The starting design was a 74-residue minibinder modelled against a bacterial polymer-forming cytoskeletal protein.

Target sequence: MSKALKFTKEQKTNSFLSASVELEGKLTVKGGIRIDGTLNGFLESESTIFLGDTAVINAQIVTKSLVSSGKIKGSIAAEDTVNINYPGSVEGEIKTCNLSIEKDVFFNAKCQLLSPQNNHLPKKKKPKFPRKAIPNRD

Starting binder: DDYFIIIFELRIRDKGSPSNDLFADGKITQDKNGKITDYEMRVAPYDGKELTEKEKKEQIKRVLRILFPNYENQ

The binder's first strand lay along a target strand, pairing through backbone hydrogen bonds with target Glu22, Glu24, Lys26, Thr28 and Lys30. Binder Phe4, Ile6, Leu10 and Ile12 rested against the same stretch. From the binder's helix, Ile66 reached target Val21 and Leu67 reached target Phe16. All structures and effects on binding described here were computed by a model, not measured. Every mutation is in the binder.

The first design changed Phe23 to Leu and Leu67 to Phe. Phe23, on the second strand, had no lasting target contact, while Leu67 lay against target Phe16. The pair scored far above the start and became the running best. Leu23 stayed clear of the target, but Phe67 touched target Phe16 and Leu27 and formed a backbone hydrogen bond with Ser15. The larger ring probably filled this hydrophobic patch better, though the two mutations were not separated here.

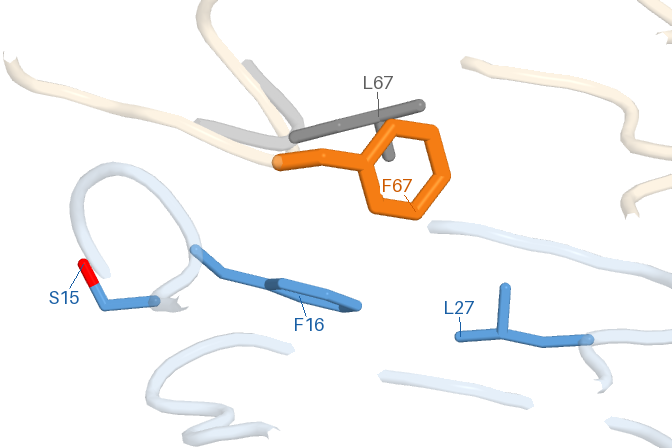
Leu67 to Phe beside target Ser15, Phe16 and Leu27, with the old side chain gray, the new one orange and target residues blue. Here and below, any dashes link polar atoms that lie close in one sampled model; some don't hold up in repeat predictions, and the text doesn't count them.

Next came Phe67 to Asn alone, replacing the ring that lay on target Phe16 and Leu27. This design scored far below the running best, and no reliable binding pose emerged. A small polar amide is presumably a poor partner for those greasy side chains.

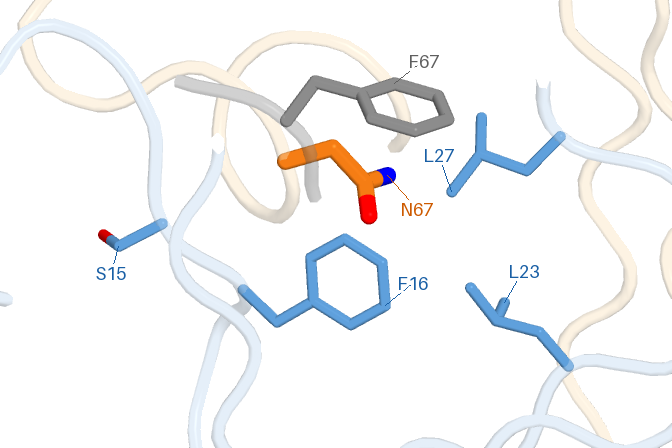
Phe67 to Asn, overlaid on the earlier pose near target Ser15, Phe16, Leu23 and Leu27.

Ile5 to Thr was paired with Gln30 to Arg. Ile5 met target Lys30 through both backbone and side chain, and binder Gln30 grazed target Thr13. The design scored about level, so the running best stood. Thr5 lost the packing but kept the backbone bond, and Arg30 only brushed target Thr13, Asn14 and Ser15. Threonine is also branched and suits strands, which may explain the tolerance.

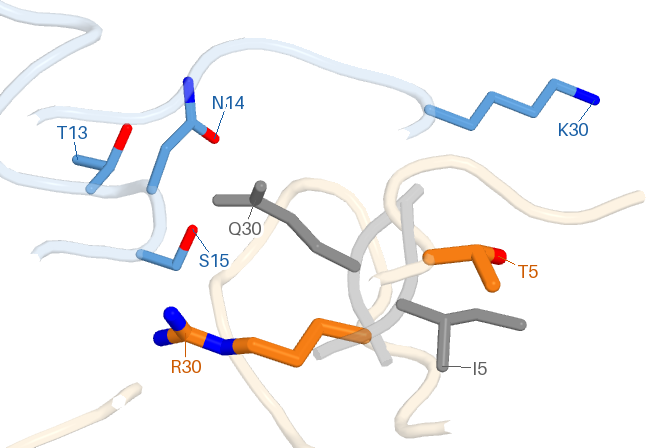
Ile5 to Thr and Gln30 to Arg, with target Thr13, Asn14, Ser15 and Lys30.

Glu9 to Gln and Arg11 to Asn altered two strand residues whose backbones bonded to target Lys26 and Glu24, respectively. Together they scored below the running best. Both bonds survived, although binder Pro69 left target Ser15. Each mutation removed a charge facing an opposite one on the target, so weaker electrostatic attraction is plausible, even though neither residue had formed a salt bridge.

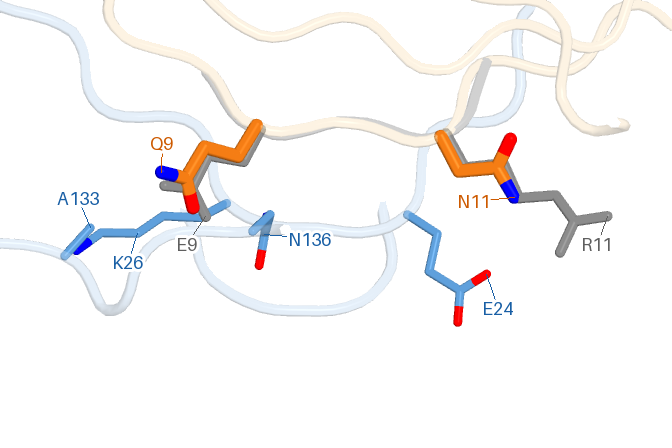
Glu9 to Gln and Arg11 to Asn, with target Glu24 and Lys26.

The following design combined Phe4 to Ile with Phe67 to Tyr. Phe4, early in the first strand, covered target Asn14, Val29 and Gly31, and Phe67 sat on target Phe16 and Leu27. The result fell far below the running best. Ile4 made only glancing contacts, while Tyr67 kept target Phe16 but lost Leu27 and the bond to Ser15. A hydroxyl may fit poorly in that nonpolar patch, but this pair alone could not assign the blame.

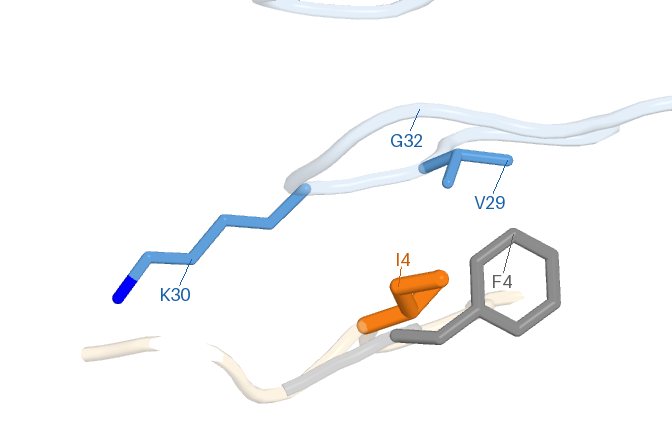
Phe4 to Ile near target Val29, Lys30 and Gly32.

Tyr3 to Trp, at a loop position that skimmed target Lys30, was tried with Phe67 to Leu, which took the ring off target Phe16 and Leu27. This also scored far below the running best. Trp3 still only skimmed the lysine. The binder shifted, and Leu67 made a backbone bond to target Phe16 without the former packing. Losing the ring seemed the likelier cause, though Trp3 could have contributed.

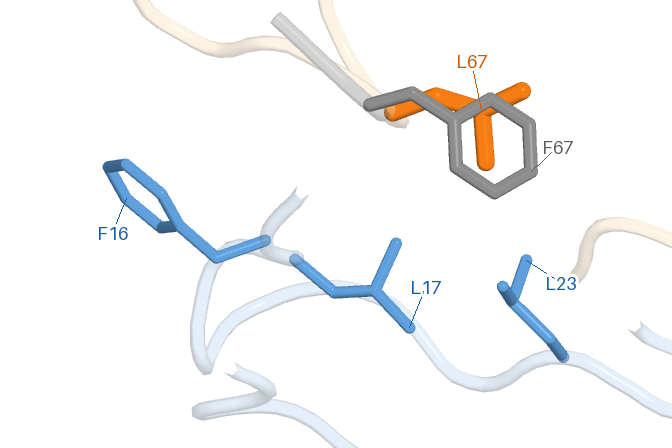
Phe67 to Leu near target Phe16, Leu17 and Leu23.

Phe4 to Leu and Phe8 to Trp came next, both on the first strand. Phe4 lay over target Asn14, Val29 and Gly31, whereas Phe8 hardly reached target Lys26 and Leu27. The design scored below the running best. Leu4 held only Gly31, Trp8 gained nothing, and the binder moved, losing contacts with target Ser15, Phe16 and Ser20. Either reduced coverage at position 4 or added bulk at position 8 might have unsettled it.

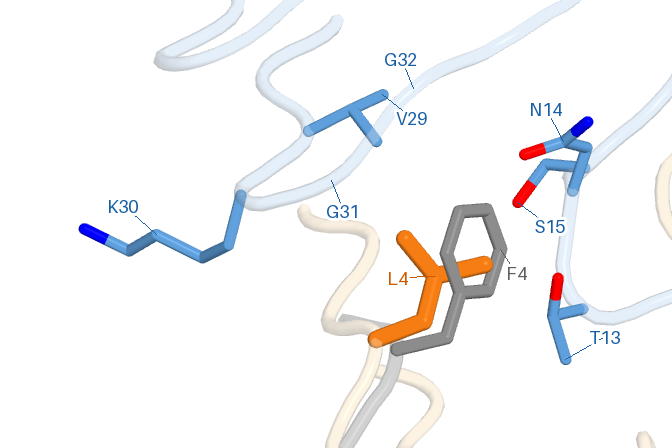
Phe4 to Leu, with target Asn14, Val29 and Gly31.

Another design changed Ile6 to Ala and Leu10 to Met. Ile6 rested on target Val29, and Leu10 on target Leu23 and Gly25. It scored roughly even with the running best and was not kept. Ala6 scarcely reached the target, while Met10 lay against target Leu23 and Leu27. Methionine apparently preserved the hydrophobic contact, and may have offset some loss at position 6.

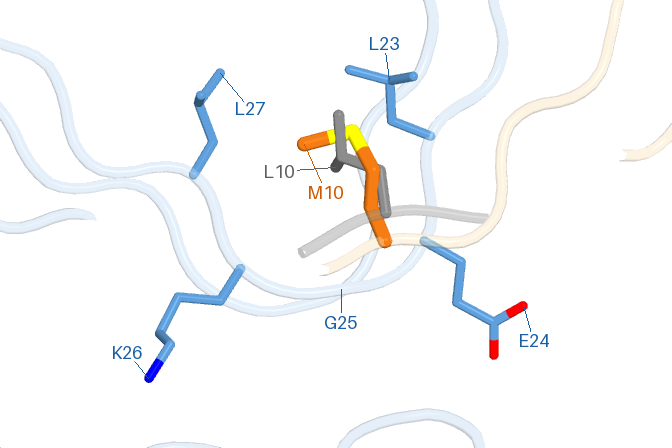
Leu10 to Met beside target Leu23, Gly25 and Leu27.

Ile7 to Val shortened a residue whose backbone paired with target Thr28. The design scored neither above nor below the running best to any clear degree. The bond remained, as expected for a main-chain interaction. In a shifted pose, Val7 also met Phe129 and Pro130 near the target's C-terminus, with no evident benefit.

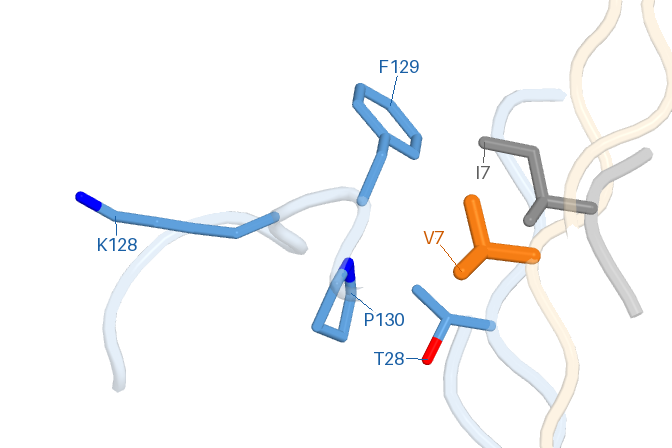
Ile7 to Val, with target Thr28, Phe129 and Pro130.

Arg13 to Ile was combined with Phe67 to Met. Arg13 had a backbone bond and packing with target Glu22 and a salt bridge to Glu24, while Phe67 occupied the target's Phe16 and Leu27 patch. These mutations scored below the running best. Ile13 kept the backbone bond and touched both glutamates but could not form a salt bridge. Met67 retained Phe16 without Leu27 or the Ser15 bond. Either loss could account for the drop.

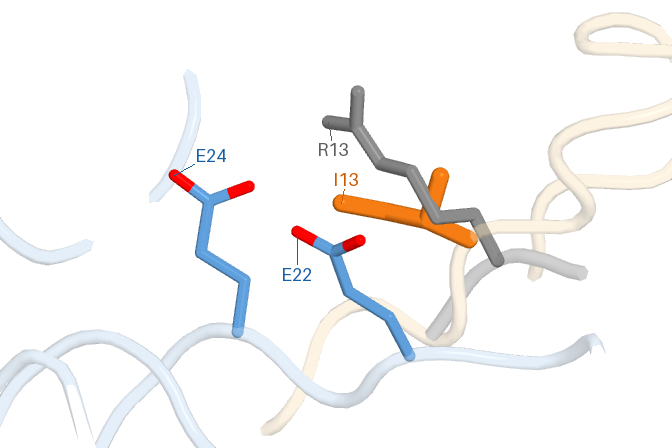
Arg13 to Ile beside target Glu22 and Glu24.

Leu10 to Ser and Pro69 to Val followed. Leu10 lay on target Leu23 and Gly25, and Pro69, in the loop after the helix, on target Ser15 and Leu17. The design landed far below the running best. Ser10 touched only Leu23, and Val69 moved onto target Phe16, which binder Phe67 no longer packed against. Serine probably left the hydrophobic surface poorly covered, though removing proline may also have loosened the loop.

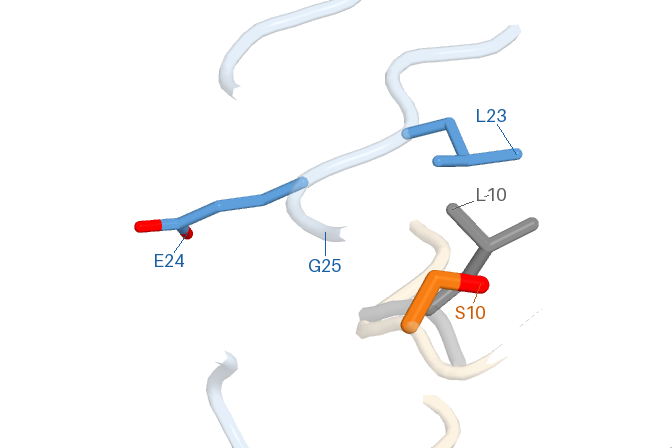
Leu10 to Ser near target Leu23, Glu24 and Gly25.

Phe4 to Met was then paired with Leu10 to Glu, changing the side chains over target Asn14, Val29 and Gly31 and over target Leu23 and Gly25. It scored far below the running best, and the model could not place the binder with confidence. Burying a negative charge against Leu23, near target Glu22 and Glu24, would be costly, although Met4's share remained unknown.

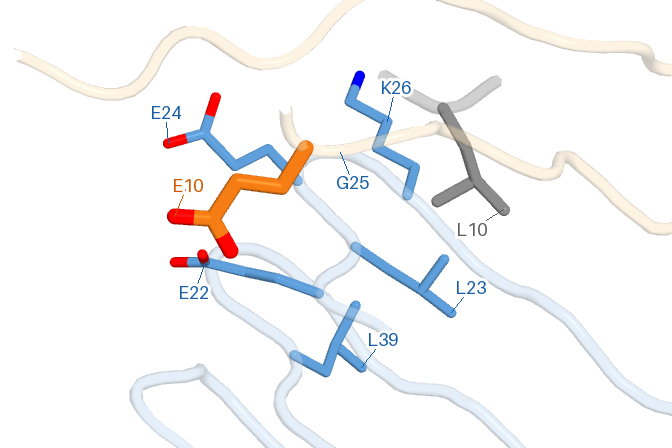
Leu10 to Glu, overlaid on the earlier pose near target Glu22, Leu23, Glu24 and Gly25.

Phe4 to Ile was tested by itself, again replacing the ring on target Asn14, Val29 and Gly31. It scored on a par with the running best, which stayed in place. Ile4 packed only against Asn14, so the ring's broader coverage seemed dispensable. This pointed to Tyr67 as the main liability in the earlier design containing Ile4.

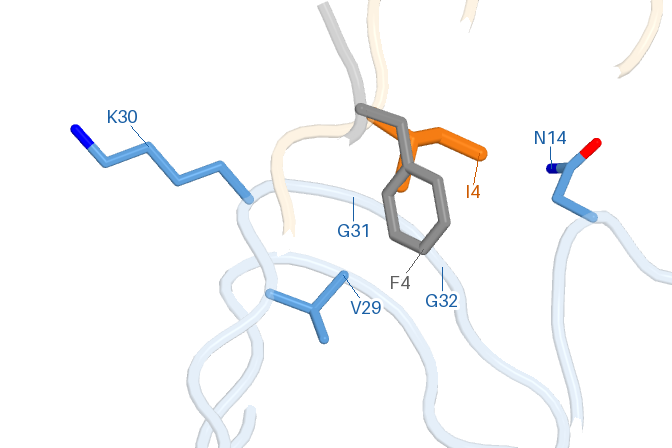
Phe4 to Ile, with target Asn14, Val29 and Gly31.

Arg13 to Lys kept the positive charge on the residue that engaged target Glu22 and bridged to Glu24. This design scored above the running best and replaced it. Lys13 made the same contacts, so local chemistry did not explain the gain. The binder did shift: Phe67 traded its packing on target Phe16 for a backbone bond to it and contact with Leu17, and binder Phe68 reached target Ser15. That reseating may have helped.

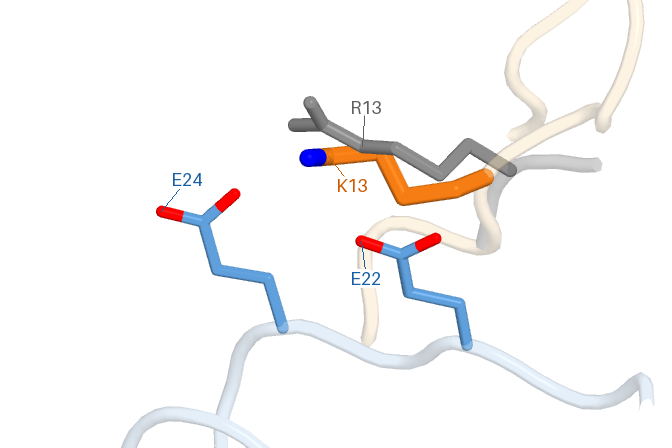
Arg13 to Lys beside target Glu22 and Glu24.

On this new background, Ile6 to Val was combined with Lys57 to Glu. Ile6 touched target Val29, and the helix residue Lys57 had no regular target partner. The design scored about the same and was set aside. Val6 made only faint contact and Glu57 none that lasted, while binder Phe4 settled onto target Ser15 and Val29. As with alanine, a smaller side chain at position 6 appeared tolerable.

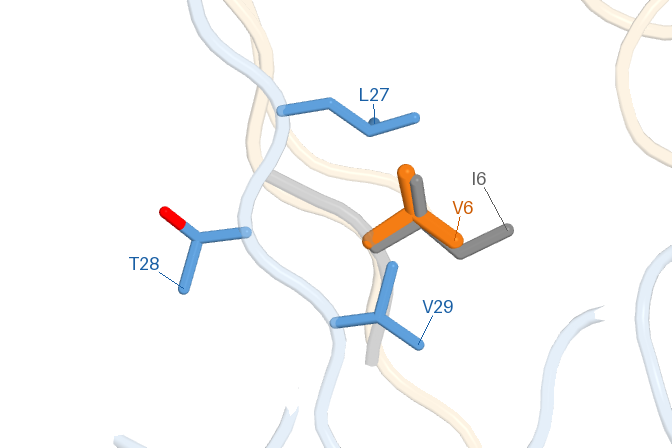
Ile6 to Val near target Leu27, Thr28 and Val29.

Tyr3 to Leu and Tyr46 to Ala replaced two loop aromatics, the first brushing target Lys30 and the second lacking a persistent contact. The pair scored above the running best and was carried forward. Neither new residue gained a contact. Instead the pose shifted, bringing binder Phe4 onto target Ser15 and Val29 and binder Leu10 onto target Lys26, while Lys13 lost its salt bridge to target Glu24. The benefit was probably indirect and could not be credited to either mutation alone.

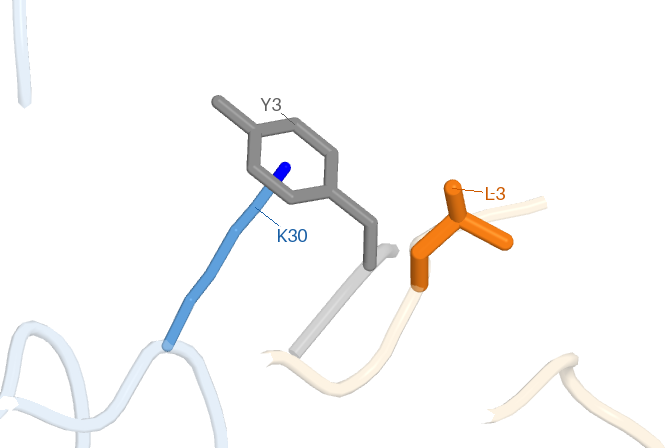
Tyr3 to Leu beside target Lys30.

Lys56 to Arg and Ile66 to Val both lay in the helix, where Lys56 made no consistent contact and Ile66 rested on target Val21. The design scored about level with the running best and was not adopted. Arg56 stayed uninvolved, and Val66 touched target Val21 and Leu23. Binder Lys13 regained its salt bridge, but binder Asp14 and Lys15 lost hydrogen bonds to target Ser20, so gains and losses may have cancelled.

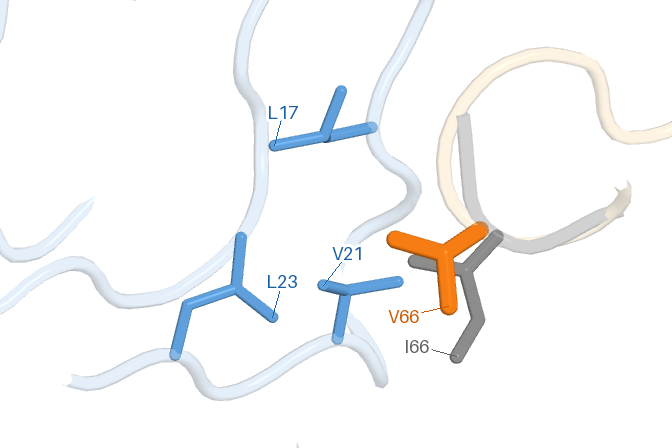
Ile66 to Val, with target Leu17, Val21 and Leu23.

Asp25 to Glu lengthened a second-strand residue with no stable target contact. It scored much like the running best, which was retained. Glu25 only grazed target Ile134. The salt bridge from binder Lys13 again returned as the bonds to target Ser20 disappeared, and the mutation itself probably lay too far out to matter.

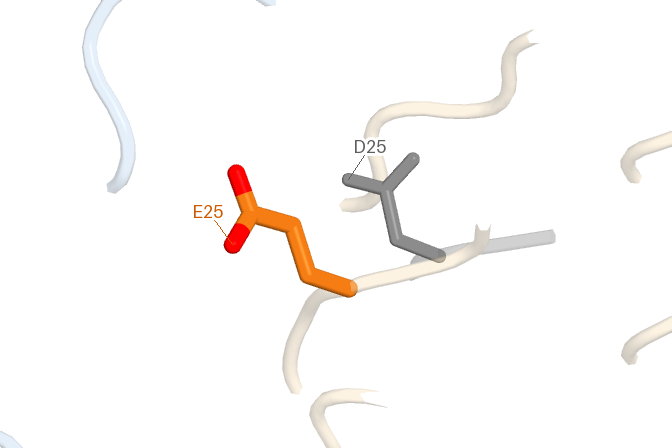
Asp25 to Glu, with no target residue close enough to be drawn.

The best design overall carried Tyr3 to Leu, Arg13 to Lys, Phe23 to Leu, Tyr46 to Ala and Leu67 to Phe. It scored far above the start, with a confidently predicted interface.

Final binder: DDLFIIIFELRIKDKGSPSNDLLADGKITQDKNGKITDYEMRVAPADGKELTEKEKKEQIKRVLRIFFPNYENQ

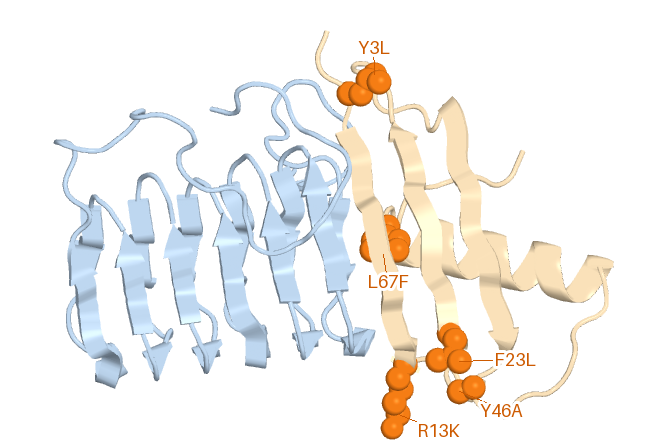
The final complex, with the target pale blue, the binder pale orange and side chains that differ from the start as orange spheres.

For this target, the predictions favored a binder strand paired backbone to backbone from target Ser20 to Lys30, supported by hydrophobic side chains. The clearest preference was for Phe at binder position 67, by target Phe16, Leu17 and Leu27. Asn there was heavily penalized, and designs containing Tyr, Leu or Met also fell. Position 10, over target Leu23, appeared to need a sizeable nonpolar residue such as Leu or Met.

Near target Glu22 and Glu24, the predictions preferred Lys to Arg at binder position 13, although its salt bridge was not essential. They also favored keeping the charges of binder Glu9 and Arg11, tested only together. Binder position 4 accepted Phe or Ile, and positions 5, 6, 7 and 66 tolerated smaller side chains. Trimming the loop tyrosines at 3 and 46 helped as a pair, while both designs that introduced tryptophan scored lower, each alongside another mutation. Above all, the predictions argued against polar or charged side chains at binder positions 10 and 67.